Biochemist: The target is Arabidopsis thaliana replication protein A 14 kDa subunit A: MDTSSPSAFVNGALLRRFIGQKVRTVIQVTGSEIGSVVGKSTDDLQIVVRGSSPPSPLTTYLEVIGIAESDNAIRAETWTNFGNTFDTQNYNELCKLANGEFKHLFI

The starting design is a 68-residue minibinder: SEARRRARAILADIAREQAGRTDTEGLKEFIEKFEARIKAQGIDPDEVKVELQDAMRDRIPEINRRKQ

Co-folded model of the target and the binder:
């Protein structure tokens, strides 16, 4: 059985730093297509998430863990519904802390 | 592992200590407390990175619910 592996906290501005690496992010869902979910990052940038079997039904806020494919695209490994409200300001601060002052604990 | 079990216990203790916090400084203090406590117990931060990540991810929904 596979064990969980670390994934970097990112928002839209940080995604480009982790291309090819495992990331976690939260998006506000704006659209859904066969094979992809489109949404806004917590810092209001468009992110496309590709992969099969997103939750059905989707909630407005969705956590995605996956591999960053580009500065605006993720290949999903895990999807988690986070409900219809979410504290995006606190999430952006967590991303800042995890990628800055405390990166030795998170990255 | 023993390190992961200890880290989960530390994270649970800090979550209880900060149960009333909803602000961004609370996130920083959470992380500071965790770092200090794993250092005091000789726990390798690389061994418990997933536990920290999962705890911080869960913290945001908890804070969001309290603000409502």
């Amino acid at each position: 059985m596979d064990t969980s592996s670390p994934s970097a906290f990112v928002n839209g501005a940080l995604l480009r730093r982790f291309i090819g690496q495992k990331v976690r992010t939260v998006i506000q869902v704006t659209g859904s297509e066969i094979g992809s979910v489109v949404g806004k990052s917590t810092d209001d940038l468009q992110i496309v998430v590709r992969g099969s079997s997103p939750p059905s039904p989707l909630t407005t806020y969705l956590e995605v863990i996956g591999i960053a494919e580009s500065d605006n695209a993720i290949r999903a490994e895990t999807w988690t519904n986070f409900g219809n409200t979410f504290d995006t300001q606190n999430y952006n601060e967590l991303c800042k802390l995890a990628n800055g002052e405390f990166k030795h604990l998170f990255i | 592992s023993e390190a992961r079990r200890r880290a989960r216990a530390i994270l649970a203790d800090i979550a209880r200590e900060q149960a009333g916090r909803t602000d961004t400084e609370g996130l920083k203090e959470f992380i500071e407390k965790f770092e200090a406590r794993i250092k005091a117990q000789g726990i390798d931060p690389d061994e418990v990175k997933v536990e920290l990540q999962d705890a911080m991810r869960d913290r945001i929904p908890e804070i969001n619910r309290r603000k409502q």

Where do they meet?

Structural biologist: The binder's second and third helices cover a hydrophobic patch that includes the target's F9, F86, L94, L97, F102, L105 and F106. Around it lie the target's charged R24, E63, D87 and E101. Structures and binding changes here are computed, not measured, each outcome reflecting how a prediction model rates the interface.

Biochemist: Each variant is built on the best design so far, the incumbent, and compared with it. What does E32K/N64I do?

Structural biologist: It is predicted to diminish binding. In binder helix 2, K32 removes a negative charge near the target's E101. In helix 3, however, isoleucine cannot reproduce N64's hydrogen bonds to the target's T85 and D87 backbone. That loss may outweigh any relief from repulsion.

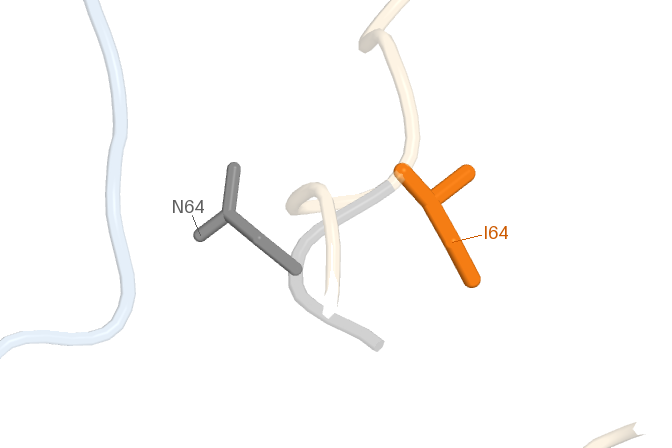
N64I, with the old binder laid onto the new pose, the old side chain gray and the new orange; target residues, otherwise blue, are too distant to appear. Here and below, any dashes link polar atoms that lie close in one sampled model; a bond that most other predictions lack is treated as absent in the text.

Biochemist: How about E35N/K49V/Q53I?

Structural biologist: Predicted affinity decreases sharply. N35, in helix 2, retains the hydrogen bond to the target's H104. In helix 3, K49 and Q53 hydrogen-bond to the target backbone, at I107 and at S7 and F106 respectively. Their nonpolar replacements cannot, though the blame cannot be assigned to any one change.

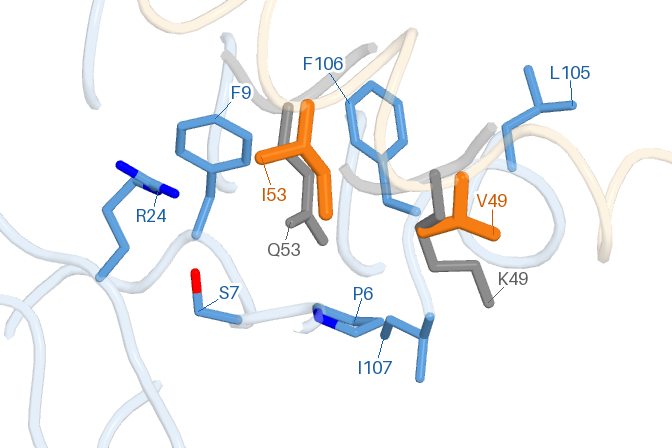
Q53I and K49V beside the target's P6, S7, F9, F106 and I107.

Biochemist: And L27I/I63N?

Structural biologist: This variant is less likely to bind, by the model. Residue 27, in helix 2, shifts from the target's N90 to L94. In helix 3, the new N63 hydrogen-bonds to the target's T85 while its neighbour N64 stops doing so, which suggests a trade with little to gain.

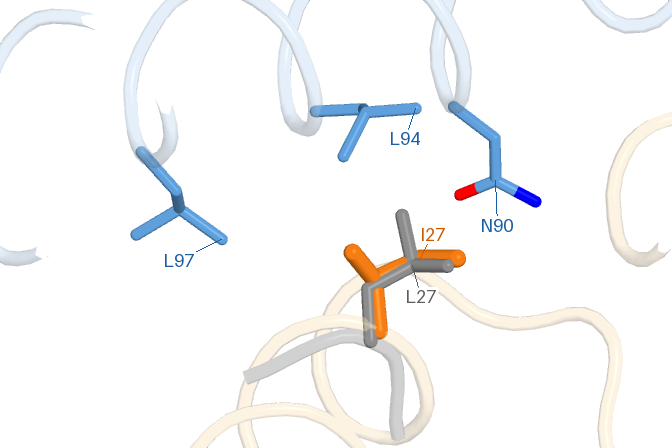
L27I with the target's N90, L94 and L97.

Biochemist: What happens with K49R/V50D/I60L, all in helix 3?

Structural biologist: They are predicted to destabilize the complex. R49 bonds more widely to the target backbone, but D50 only grazes P6, where valine rests against the target's S4, S5 and P6. L60 loses the target's F86 and N90. The extra hydrogen bonds apparently cannot repay the lost packing.

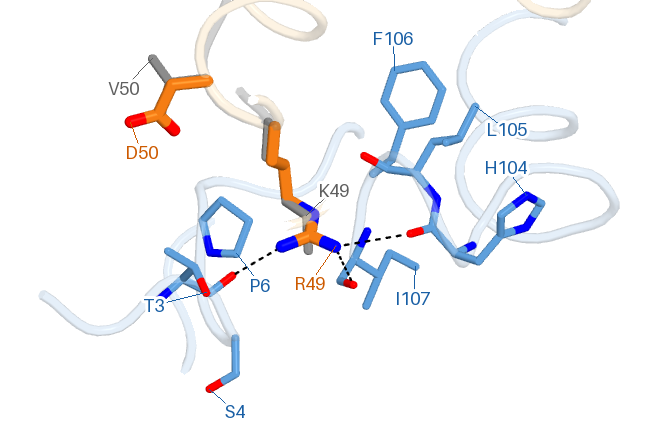
K49R and V50D among the target's T3, S4, P6 and H104 through I107.

Biochemist: What about G20D, in the loop before helix 2?

Structural biologist: Predicted affinity increases, and this becomes the incumbent. Neither residue steadily touches the target. Elsewhere, the binder's T24 gains a backbone hydrogen bond to the target's N90, and its P61 meets the target's F86. Replacing flexible glycine might steady the loop, but no direct contact explains the gain.

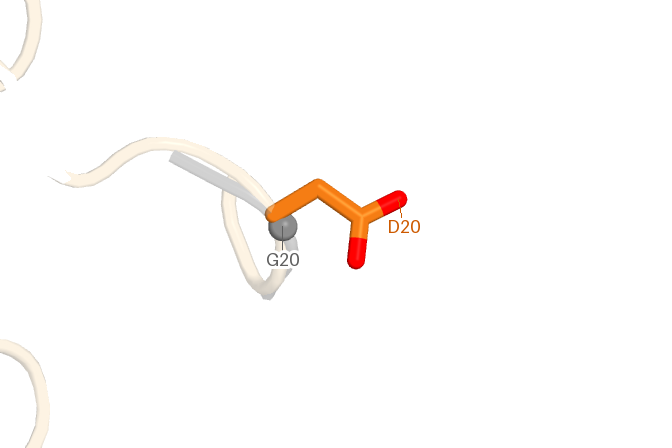
G20D, with no target residue close enough to draw.

Biochemist: With D20 in place, what does Q53T do?

Structural biologist: It is predicted to diminish binding. Threonine still touches the target's F9 but loses P6 and the hydrogen bonds to the S7 and F106 backbone. It is probably too short to span this part of the site.

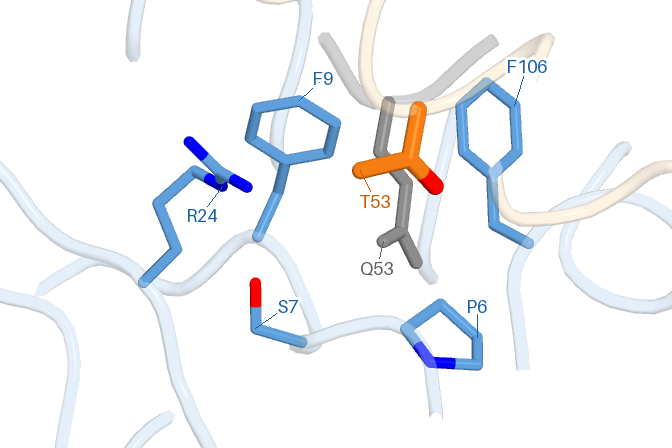
Q53T with the target's P6, S7, F9 and F106.

Biochemist: How does L27V/I60V/N64T fare?

Structural biologist: By the model, it is far less likely to bind. V27 moves from the target's N90 to L94, V60 exchanges the target's N90 and L94 for F82, and T64 has no steady partner. Trimming neighbouring parts of the interface together may loosen this whole end.

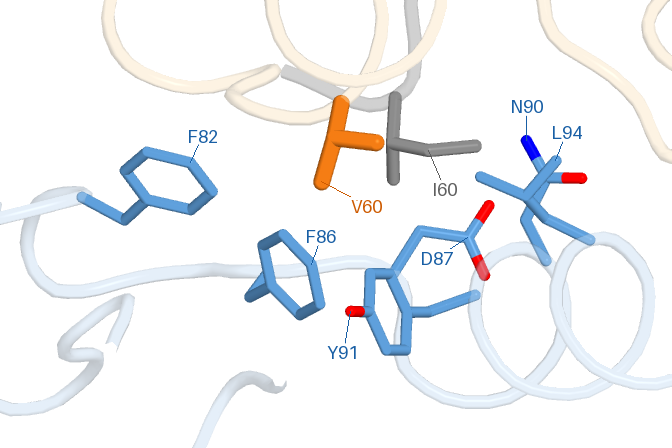
I60V amid the target's F82, F86, N90, Y91 and L94.

Biochemist: And R4Q/K28R?

Structural biologist: Predicted affinity decreases. Residue 4, in helix 1, has no steady target contact either way. In helix 2, arginine preserves lysine's salt bridge to the target's E101 and its contacts with L97 and F102. These unchanged contacts leave the result unexplained.

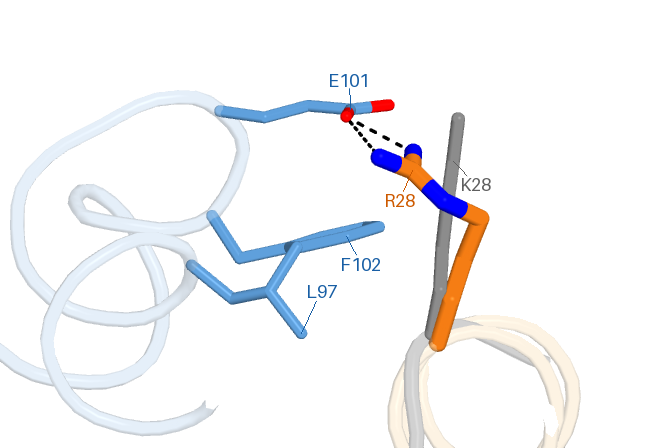
K28R beside the target's L97, E101 and F102.

Biochemist: What about R4Q/T24E?

Structural biologist: Predicted affinity is about unchanged, so the incumbent stays. The binder's E24, early in helix 2, gains a hydrogen bond to the target's Q89 but brings negative charge close to its E93. Those effects may cancel, while Q4 again has no steady partner.

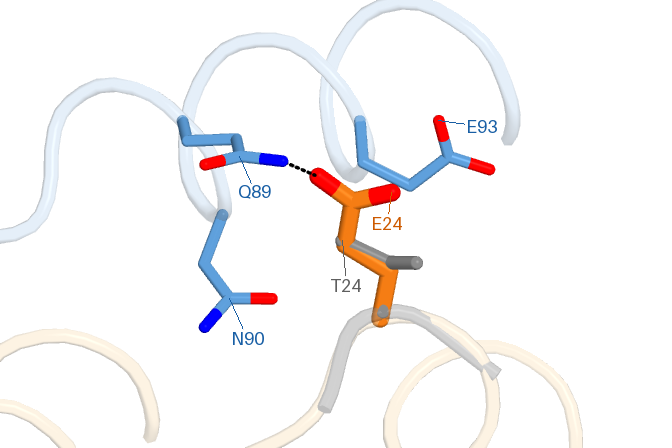
T24E with the target's Q89, N90 and E93.

Biochemist: What comes of R59F/N64T in helix 3?

Structural biologist: The pair is predicted to boost binding slightly and is carried forward. F59 makes no steady target contact. T64 gives up asparagine's hydrogen bonds to the target's T85, but sits against T85 and F86 and still bonds to the D87 backbone. The same threonine is disengaged alongside L27V/I60V, so its fit seems to depend on its neighbours.

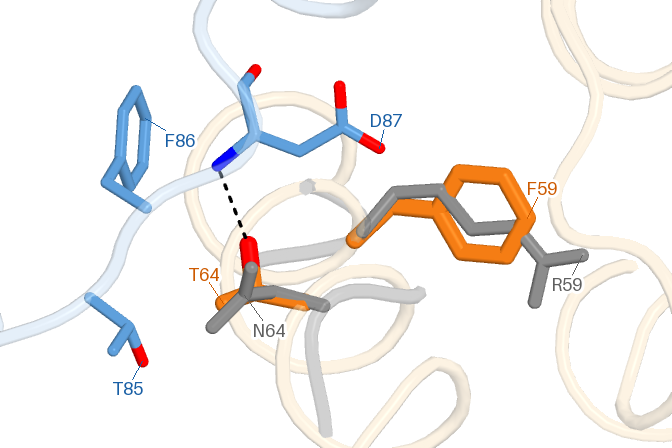
N64T and R59F, shown with the target's T85, F86 and D87.

Biochemist: And K49A on that incumbent?

Structural biologist: Predicted binding holds roughly level, and lysine stays. Alanine still touches the target's F106 and I107 but loses P6, L105 and the hydrogen bond to I107. Despite its reach, lysine appears to contribute little overall.

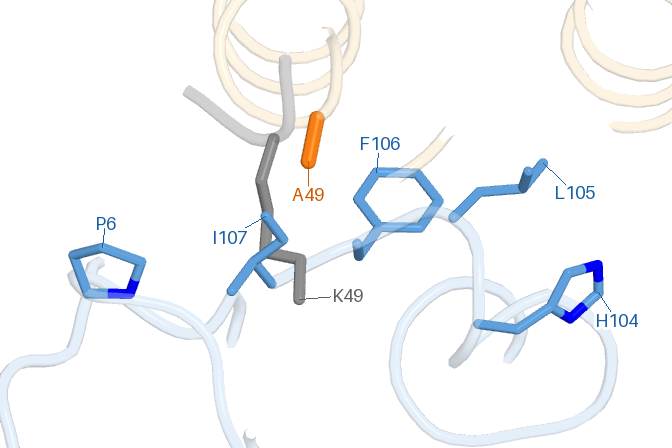
K49A near the target's P6 and H104 through I107.

Biochemist: What does I31L/E35Y/K49I do?

Structural biologist: It is predicted to destabilize the complex greatly. L31, in helix 2, keeps the target's L97, F102 and F106 as partners. Y35 lies against the target's H104 without glutamate's hydrogen bond, and I49 loses the target's L105 and I107. Since alanine is tolerated at 49, losing lysine alone seems an insufficient explanation.

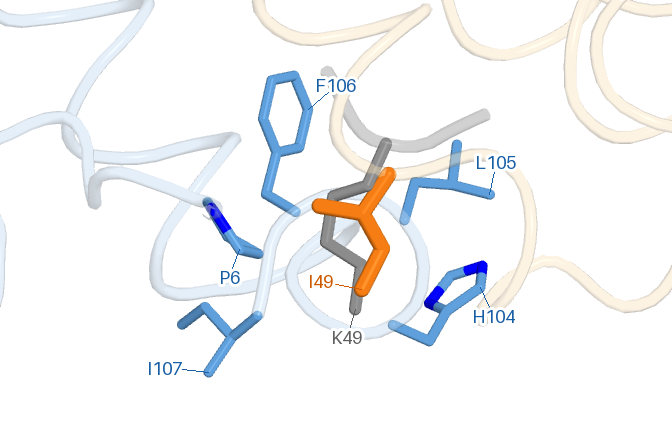
K49I with the target's P6, L105, F106 and I107.

Biochemist: How about E35H/I63S?

Structural biologist: Predicted affinity decreases steeply. H35 retains a hydrogen bond to the target's H104, and S63 replaces isoleucine's contact with the target's N90 by hydrogen bonds to D87 and N90. The loss of charge at 35 or of nonpolar bulk at 63 could matter, but the contacts offer no clear answer.

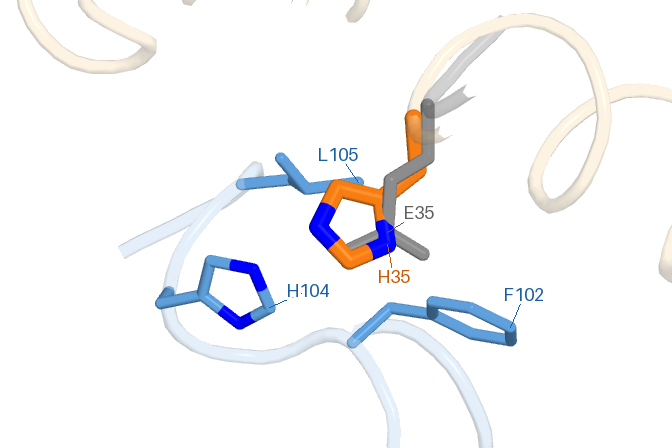
E35H beside the target's F102, H104 and L105.

Biochemist: And E35V/D54N/I60V?

Structural biologist: This variant is slightly less likely to bind, by the model. V35 cannot hydrogen-bond to the target's H104. N54, in helix 3, exchanges a salt bridge with the target's R24 for a hydrogen bond to its D2, and V60 loses the target's N90 and L94. The small penalty suggests that none of those lost interactions is indispensable.

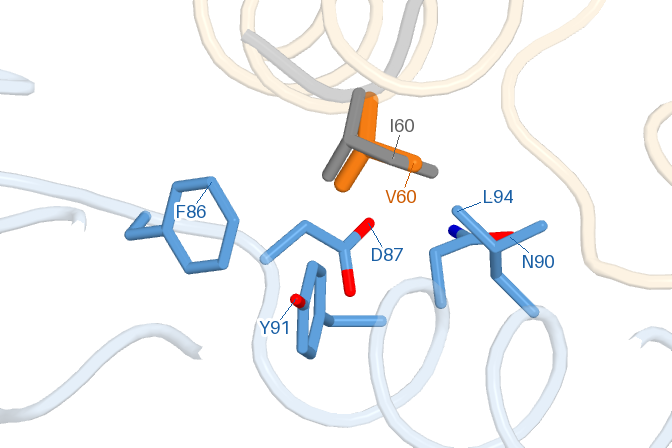
I60V with the target's F86, N90, Y91 and L94.

Biochemist: What happens with Q53F?

Structural biologist: Predicted affinity hardly moves, and the incumbent keeps glutamine. Phenylalanine forfeits the hydrogen bonds to the target backbone but lies against P6, F9 and F106. Set beside Q53T, this suggests that a large ring can make up for those bonds by filling the space.

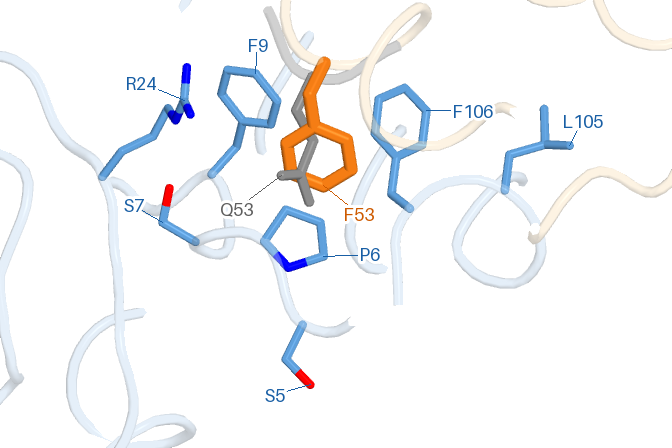
Q53F among the target's P6, S7, F9 and F106.

Biochemist: How does L27V/I31L/K49R fare?

Structural biologist: It probably diminishes predicted binding, though the result is uncertain. V27 keeps the target's L94 and gains N90, but loses E93 and L97, which leucine reaches in this incumbent. L31 keeps the same partners, while R49 adds hydrogen bonds to the target backbone and sheds some packing. No single cause stands out.

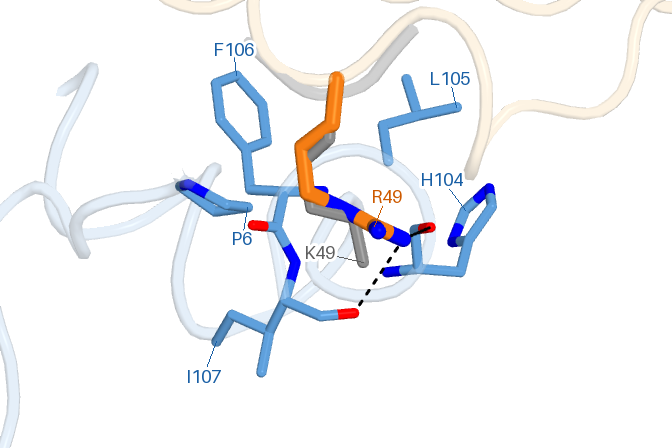
K49R beside the target's P6, H104, F106 and I107.

Biochemist: What about E35S/K49M/V50Q?

Structural biologist: A large decrease in affinity is predicted. S35 leaves the target's H104 and L105 for F102. M49 preserves lysine's packing without its hydrogen bond, and Q50 loses valine's hold on the target's S5 and P6. The grip on both ends of the target chain may be loosening at once.

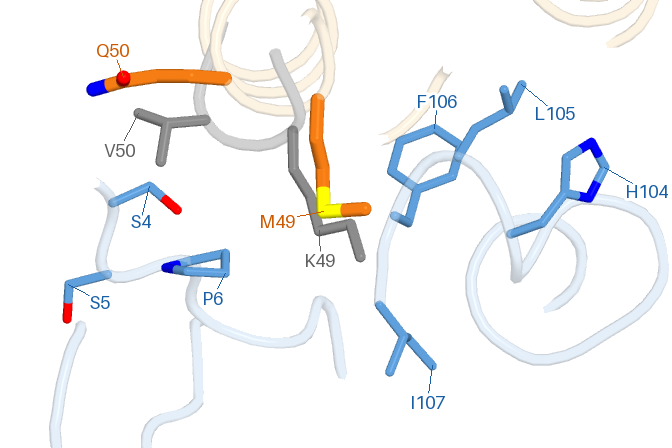
K49M and V50Q with the target's S4 through P6 and H104 through I107.

Biochemist: And L27V/Q41R/P61L?

Structural biologist: It is predicted to stabilize the complex and becomes the incumbent. V27 again trades the target's E93 and L97 for N90 while keeping L94. Residue 41, in helix 2, has no steady target contact before or after. L61, like proline, touches the target's F82 and F86. Leucine may suit helix 3 and those rings better, but no variant isolates its effect.

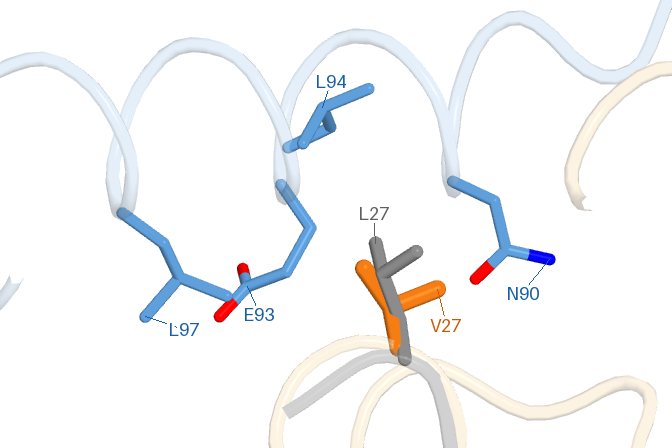
L27V with the target's N90, E93, L94 and L97.

Biochemist: Which design comes out best overall?

Structural biologist: The one carrying G20D/L27V/Q41R/R59F/P61L/N64T. By the model, it is far more likely to bind than the starting design, and its interface is predicted with confidence.

Its sequence is: SEARRRARAILADIAREQADRTDTEGVKEFIEKFEARIKARGIDPDEVKVELQDAMRDFILEITRRKQ

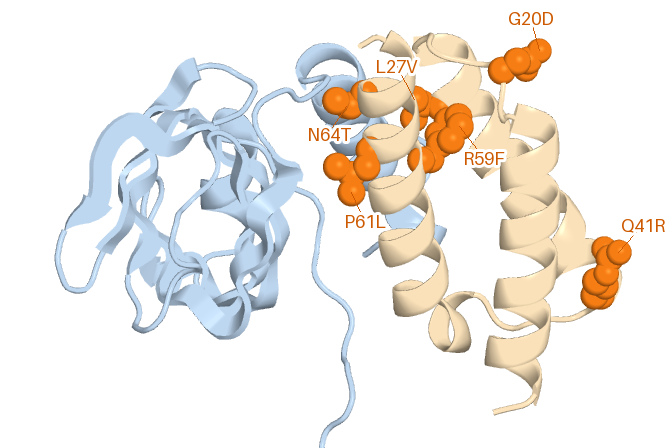
The whole final complex, with the target pale blue, the binder pale orange and side chains that differ from the start as orange spheres.

Biochemist: So what does this target want from a binder?

Structural biologist: The predictions favor a nonpolar core. The binder's V27, I31, L52 and M56 cover the target's L94, L97, F102, L105 and F106. Its I60 and L61 meet the target's F86, and its V50 meets P6. Around them, the binder's K28, D54, R57 and K67 pair with the target's E101, R24, E63 and D87, respectively. Support for binder positions 52, 56, 57 and 67 is structural only, since they are never varied.

They also favor a side chain with reach at binder position 53, glutamine or phenylalanine, and a small polar one at 64 that bonds to the target's D87 backbone. Aspartate is preferred to glycine at loop position 20, even without a direct contact, while position 49 tolerates alanine.

The predictions argue most directly against threonine at 53. They also counsel caution about polar residues at 50 and about replacing the binder's I31, E35 or I60. Those changes appear only in variants with lower or probably lower predicted affinity, though always alongside other replacements.